# Side-chain swaps in a minibinder against a hydrogenase maturation protease

The target was a hydrogenase maturation protease from an Acidobacteriota bacterium, possibly a single domain of the protein.

Target sequence: MDSRSPLLILGLGNLLCSDDGVGVVATQMIAETRNVPEGVQVLDGGTLGLALLPYLEDAAQAILVDAIETDAPPGTLVRLEGNEVGPAVASHLSVHQVGVADLIEAARWRDRIPPTLVLLGIVPATTELRVDLSPAVQAALPALLDSICGEAARLGFPLPPKSRHELSHDAVGSRQ

The starting point was a helical minibinder of 68 residues.

Starting sequence: QRLSRRELIFRAEEAIQKVAFRSGDYKRKKEFAKKVVEIFEDYPDNEEELYKKAEELLKEIIEYLQKR

The predicted pose of the binder on its target:
Amino acid sequence: MDSRSPLLILGLGNLLCSDDGVGVVATQMIAETRNVPEGVQVLDGGTLGLALLPYLEDAAQAILVDAIETDAPPGTLVRLEGNEVGPAVASHLSVHQVGVADLIEAARWRDRIPPTLVLLGIVPATTELRVDLSPAVQAALPALLDSICGEAARLGFPLPPKSRHELSHDAVGSRQ
Amino acid sequence: QRLSRRELIFRAEEAIQKVAFRSGDYKRKKEFAKKVVEIFEDYPDNEEELYKKAEELLKEIIEYLQKR
Repeated sequence: MDSRSPLLILGLGNLLCSDDGVGVVATQMIAETRNVPEGVQVLDGGTLGLALLPYLEDAAQAILVDAIETDAPPGTLVRLEGNEVGPAVASHLSVHQVGVADLIEAARWRDRIPPTLVLLGIVPATTELRVDLSPAVQAALPALLDSICGEAARLGFPLPPKSRHELSHDAVGSRQ
Repeated sequence: QRLSRRELIFRAEEAIQKVAFRSGDYKRKKEFAKKVVEIFEDYPDNEEELYKKAEELLKEIIEYLQKR
């Protein structure tokens, strides 16, 4: 009957604003390098805000991936779960965080928050207009990817790496 | 009906958020994003040329999305 997505991995943020795009970059890297099993949806949510509501509400479990401001140094990984996620997102002043806060609040008002909700974040160094990540956040990406894959596995959905053969099909090659 | 260059770039930014959402084509999303940033960073010696670039980019992104 029900859940269309036993696990949703949702990348959030603005790719045009440096480290603010890290959630999008991380989820794309997972889609490119990991075998994503049936039942798992990996979605680039960008800054779409409330347009993501049907996807969040229809997920039994959700991992949100995003930049999140804290007092910790740039590149620090952050994990929040359950009832901590909404207040933590709402307490930040970043522009796209407002859209995520609205998304979570809308789901809360509808009593449709996923029973398992985890935010895996990274502290940004800069969110200025540019497509590249800062050195600190770039250096922390492997640990963020490990965190996302570890969380998915803990929730019952291992994401095994693609084999060399599978990566060759994606990279294309050439056979020249 | 004629949008300003700033409004065209803003609408292109909004449209870009949908590129990989519908298509999974992150490479194309990143290519569009780089073009938006370049238009913001170009010198304004020729405002009409920059306007045309922004207008063409928005059309390109919208046409890409309509095929998806």

The target site centred on loops carrying Asn14 to Cys17, Gly45 to Leu48 and Leu129 to Val131. Around them lay the strand residues Leu43 and Asp44 and helical residues including Gln28, Leu52 and Tyr55. The binder faced this surface with its first two helices and their connecting loop.

All structures and effects on binding described here were computed, not measured, and may be mistaken. Each mutant was made from, and compared with, the best design so far.

## G24R

Gly24, in the binder's loop, only grazed the target's Gln28. With arginine there, computed binding went down sharply. No reliable pose emerged, perhaps because the loop needed glycine's flexibility or lacked room for a long side chain.

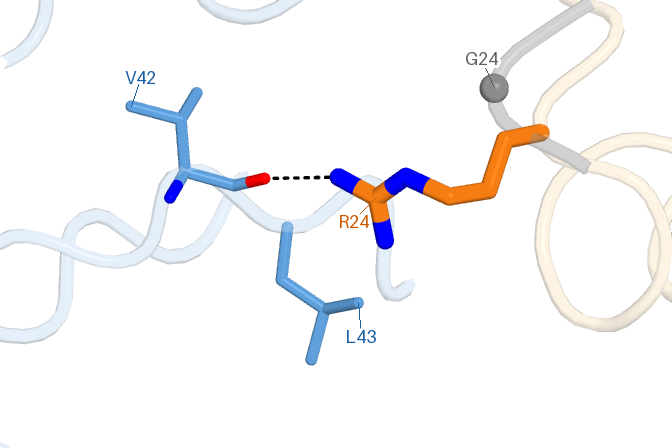
G24R beside target Val42 and Leu43, with the old side chain in gray, the new one in orange and target residues in blue. Each close-up shows one of several predicted models, with close polar atoms joined by dashes; some don't hold up in repeat predictions, and the text doesn't count them.

## K34T

Lys34, on the second helix, rested against the target's Val131. The threonine mutant was a better predicted binder and was carried forward. Thr34 scarcely reached Val131, while the binder's Glu13 gained a hydrogen bond to target Asn14. Removing a long, charged side chain from beside a hydrophobic residue may have let the helices settle more favourably.

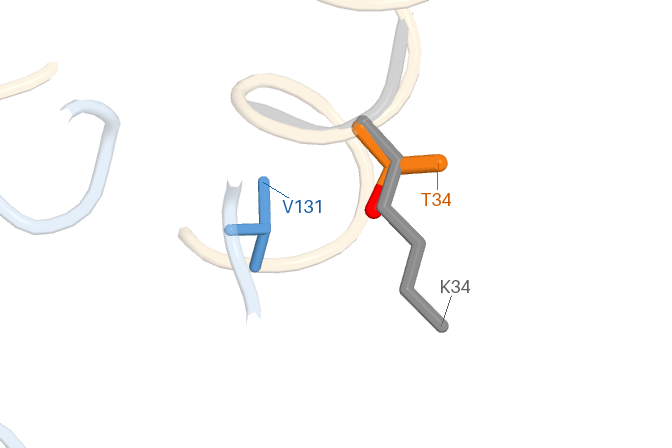
K34T next to target Val131.

## E13S/Q17S/A20S

On the first helix, Glu13 touched the target's Leu16 and hydrogen-bonded to Asn14, Gln17 bonded to Asn14 and the Thr47 backbone and lay against Leu48, and Ala20 met Asp44. With serine at all three positions the modelled interaction got stronger, and this became the best design so far.

Ser13 hydrogen-bonded to Asn14 and Thr47, Ser17 to the backbone and side chain of Thr47, and Ser20 to Asp44. The binder's Ile9, Ile16 and Arg22 also gained packing contacts. Short hydroxyl side chains probably allowed a close approach while satisfying the target's polar groups, although no single swap could be credited.

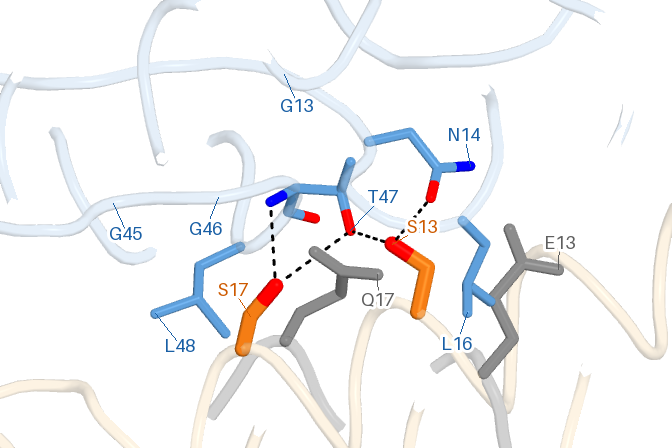
Q17S and E13S among target Asn14, Leu16, Thr47 and Leu48.

## R6V/S13Q/F40M

The binder's Arg6 had no lasting target contact, Ser13 bonded to Asn14 and Thr47, and Phe40 leaned on Leu129. Replacing them was predicted to be severely damaging. Val6 remained uninvolved and Met40 still reached Leu129, but Gln13 lay against Asn14 and Leu16 without either of serine's hydrogen bonds. That loss was a plausible cause, though it was not tested alone.

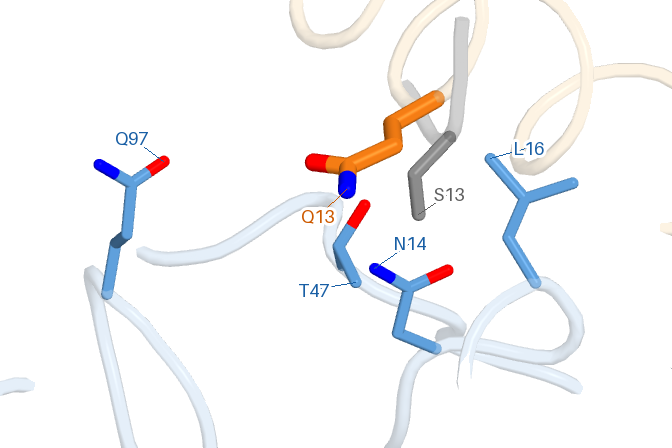
S13Q with target Asn14, Leu16, Thr47 and Gln97.

## I9L/S17A/K29R

In the binder, Ile9 touched Leu129, Ser17 bonded to Thr47, and Lys29 lay against Leu15 while forming a salt bridge with Asp44. Computed binding went down for this mutant. Leu9 added contact with Leu16, and Arg29 kept lysine's partners and gained a hydrogen bond to Gln28. Ala17, however, had no hydroxyl to offer Thr47, and Ser13 lost its bond to Asn14. The weakened polar network seemed to outweigh the additions.

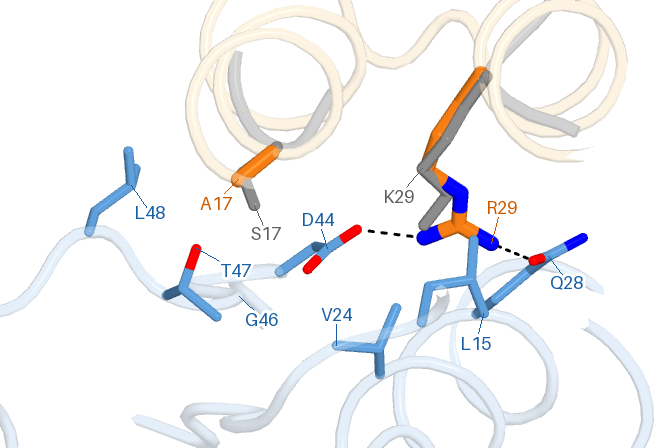
K29R and S17A with target Leu15, Gln28, Asp44, Thr47 and Leu48.

## R6T/Y26R/A33L

Binder Arg6 made no persistent contact, Tyr26 covered the target's Gln28, Glu32 and Asp44, and Ala33 sat just at the reach of Leu15, Leu16 and Val131. The mutant was a far poorer predicted binder and could not be placed with confidence. Leucine may have crowded position 33, or the aromatic ring at 26 may have been missed.

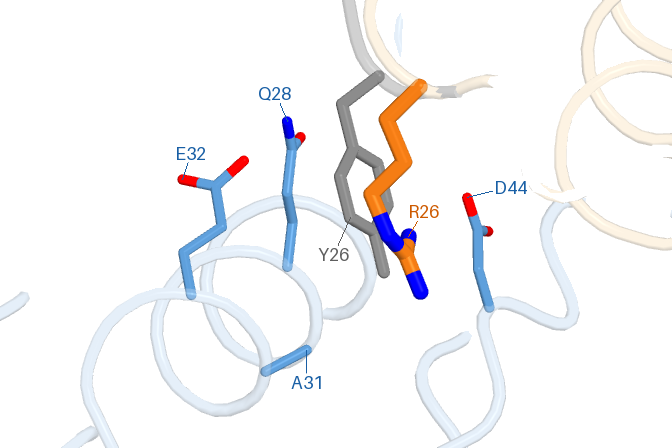
Y26R near target Gln28, Ala31, Glu32 and Asp44.

## I9F/F10E/E41K

The binder's Ile9 lay against Leu129, Phe10 only brushed Thr47, Gln97 and Val98, and Glu41 had no regular partner. These swaps were predicted to be advantageous and were kept.

Phe9 spanned the target's Leu16, Cys17 and Leu129, whereas Glu10 made no sustained contact. Lys41 packed against Leu129 and hydrogen-bonded to its backbone. The binder's Val37 gained contact with Leu16 as Phe40 drew away from Leu129. Both the ring's wider hydrophobic coverage and lysine's ability to donate a hydrogen bond could have contributed.

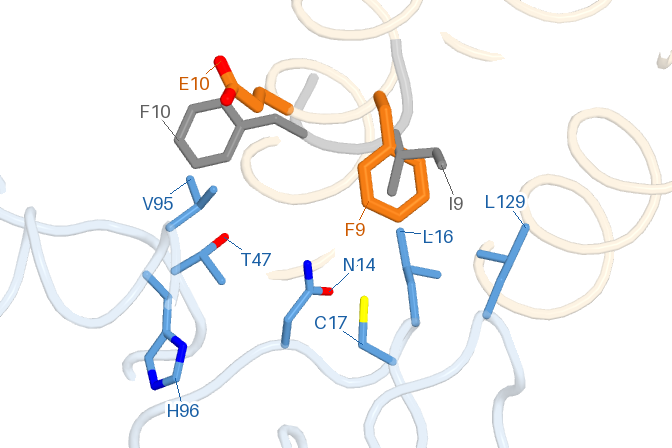
I9F and F10E with target residues including Leu16, Cys17, Thr47 and Leu129.

## K29T

Binder Lys29 still touched Leu15 and paired with Asp44. Threonine was predicted to be tolerated, but with no clear gain the lysine was retained. Thr29 lost the salt bridge and hardly met Leu15, while the binder's Lys30 reached Val131 and formed a salt bridge with Asp132. The original ion pair thus appeared dispensable, possibly because the new one compensated.

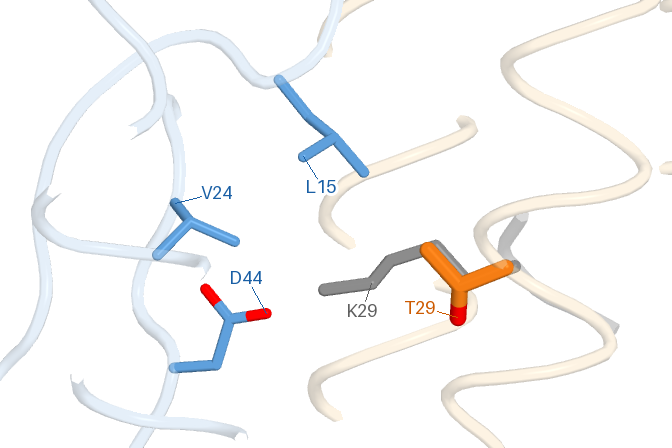
K29T beside target Leu15, Val24 and Asp44.

## E14Q/A33S/K41E

The binder's Glu14 skimmed Thr47 and Leu48, Ala33 lightly touched Leu15, Leu16 and Val131, and Lys41 held the Leu129 backbone. After these swaps the modelled interaction got much weaker. Gln14 and Ser33 kept the same faint contacts, but Glu41 lost the hydrogen bond and most of the packing. That loss may have mattered, as may the placing of a hydroxyl among hydrophobic residues at position 33.

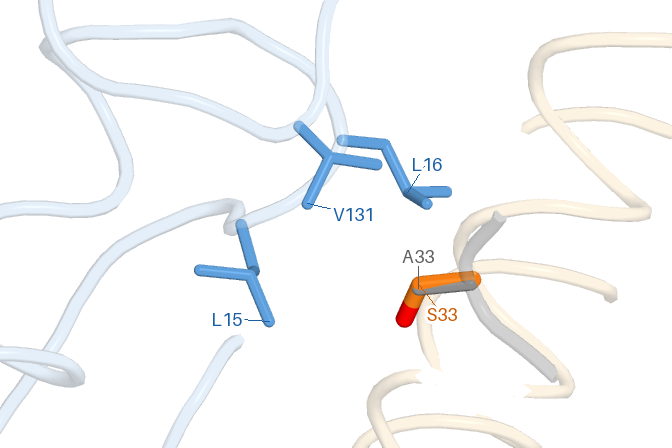
A33S facing target Leu15, Leu16 and Val131.

## S20H/F21M/F40V

Binder Ser20 bonded to Asp44, Phe21 lay across Leu43, Leu48, Leu52 and Tyr55, and Phe40 was marginally in touch with Leu129. This combination made a poorer predicted binder. His20 bonded to both Gln28 and Asp44, and Val40 packed against Leu129, yet Met21 reached only Leu43 and Leu48. Methionine probably covered this broad hydrophobic patch less well than a flat ring.

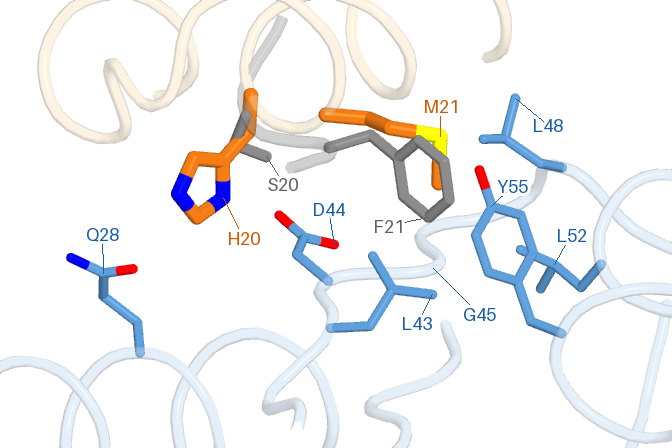
F21M and S20H with target Gln28, Leu43, Asp44, Leu48, Leu52 and Tyr55.

## F21K/A33L/V37R

Besides Phe21 on its patch and the lightly touching Ala33, this mutant changed binder Val37, which nestled against Leu16, Leu129 and Val131. Computed binding fell steeply, and no dependable pose was found. The likely difficulty was that charges now faced two hydrophobic surfaces, with added bulk at position 33 as well.

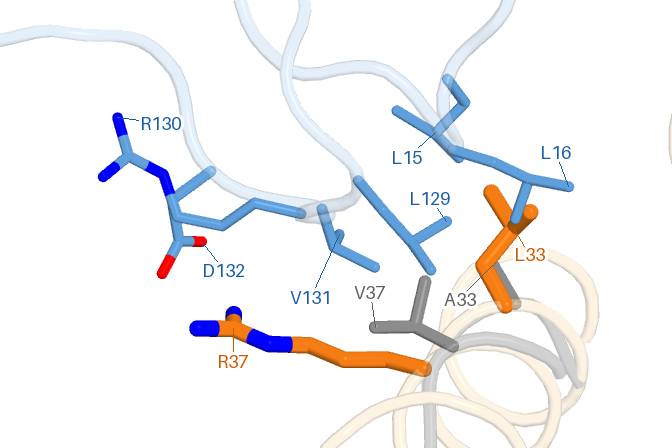
V37R and A33L laid onto the earlier design's pose, near target Leu15, Leu16, Leu129 and Val131.

## A33M

Here only the binder's Ala33 changed, giving up its slight contact with Leu15, Leu16 and Val131. Methionine was predicted to be highly damaging. It packed against all three residues, but binder Val37 lost Leu16 and Ser13 lost its hydrogen bond to Thr47. The larger side chain seemed to act as a wedge, consistent with the earlier mutants containing Leu33. More contact at one position did not mean a better overall fit.

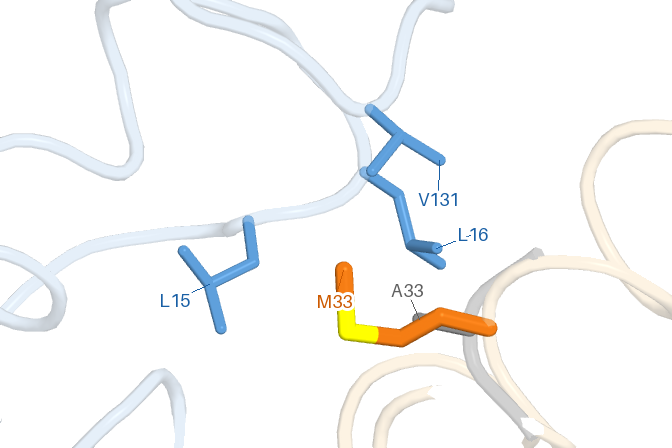
A33M against target Leu15, Leu16 and Val131.

## S13K/Y26V/K30E

Binder Ser13 bonded to Asn14 and Thr47, Tyr26 rested on Gln28 and Glu32, and Lys30 grazed Val131. The modelled interaction became far weaker. Lys13 touched Asn14, Leu16 and Thr47 without hydrogen-bonding, Val26 kept only Gln28, and Glu30 bonded to Gln28. As with Gln13, a long side chain may have disrupted the close polar fit, though the missing tyrosine ring could also have counted.

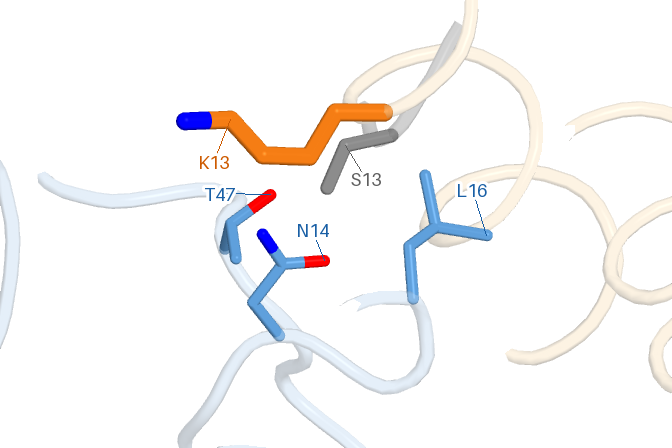
S13K with target Asn14, Leu16 and Thr47.

## E14N

The binder's Glu14 sat at the edge of the interface, faintly touching Thr47 and Leu48. Computed binding was essentially unchanged with asparagine, so glutamate stayed. The new side chain was equally peripheral, and Ser13 now bonded to Thr47 through the backbone. The charge at this position apparently mattered little.

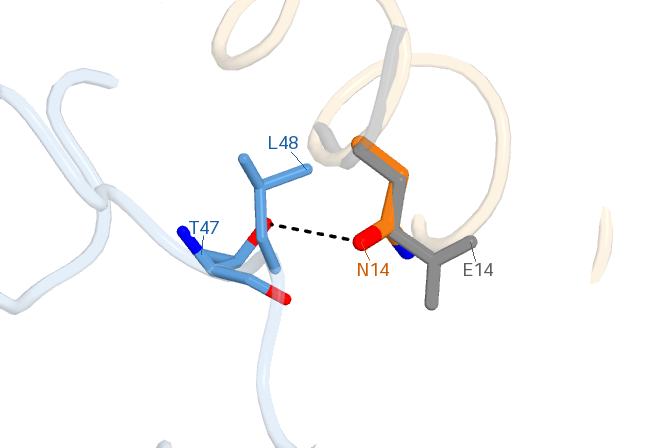
E14N near target Thr47 and Leu48.

## K29E/V37W/K41W

On the second helix, Lys29 paired with the target's Asp44, Val37 met Leu16, Leu129 and Val131, and Lys41 bonded to Leu129. The result was a much poorer predicted binder, with no trustworthy pose. Since Thr29 had been tolerated, losing the salt bridge was unlikely to be the whole explanation. Glu29 may have repelled Asp44, and the tryptophans may have been too bulky.

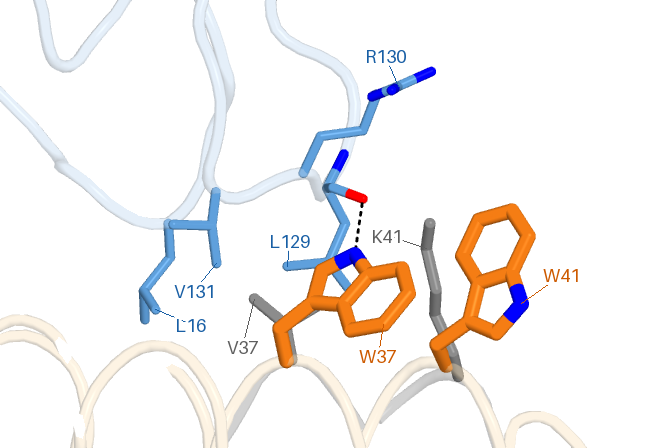
V37W and K41W with target Leu16, Leu129, Arg130 and Val131.

## The final design

The best design overall combined K34T, E13S/Q17S/A20S and I9F/F10E/E41K. It was a far better predicted binder than the start, and its interface was modelled with confidence.

Final sequence: QRLSRRELFERASEAISKVSFRSGDYKRKKEFATKVVEIFKDYPDNEEELYKKAEELLKEIIEYLQKR

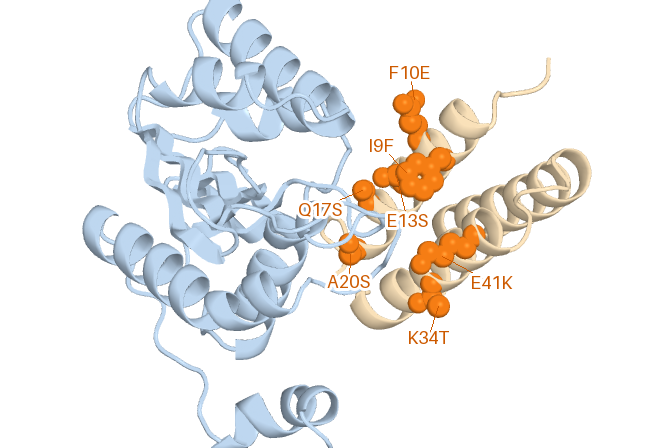
The final complex, with the target in pale blue, the binder in pale orange and side chains that differ from the start as orange spheres.

## What the predictions favour

The predictions favoured small polar side chains flanked by hydrophobic packing. Serines at binder positions 13, 17 and 20 hydrogen-bonded to the target's Asn14, Thr47 and Asp44. On one side, Phe21 covered Leu43, Leu48, Leu52 and Tyr55. On the other, Phe9, Ile16, Val36 and Val37 gathered around the target's Leu16 and Leu129, with Lys41 bonding to the Leu129 backbone. Glycine at 24, alanine at 33 and threonine at 34 were also preferred, whereas positions 14 and 29 accepted a neutral polar residue.

The clearest changes to avoid were arginine at 24 and bulk at 33, each predicted to be damaging in a single swap. Less certainly, because they came in combinations, the predictions disfavoured long side chains at 13, loss of the hydroxyl at 17, loss of the rings at 21 and 26, charge or bulk at 37, and replacement of Lys41.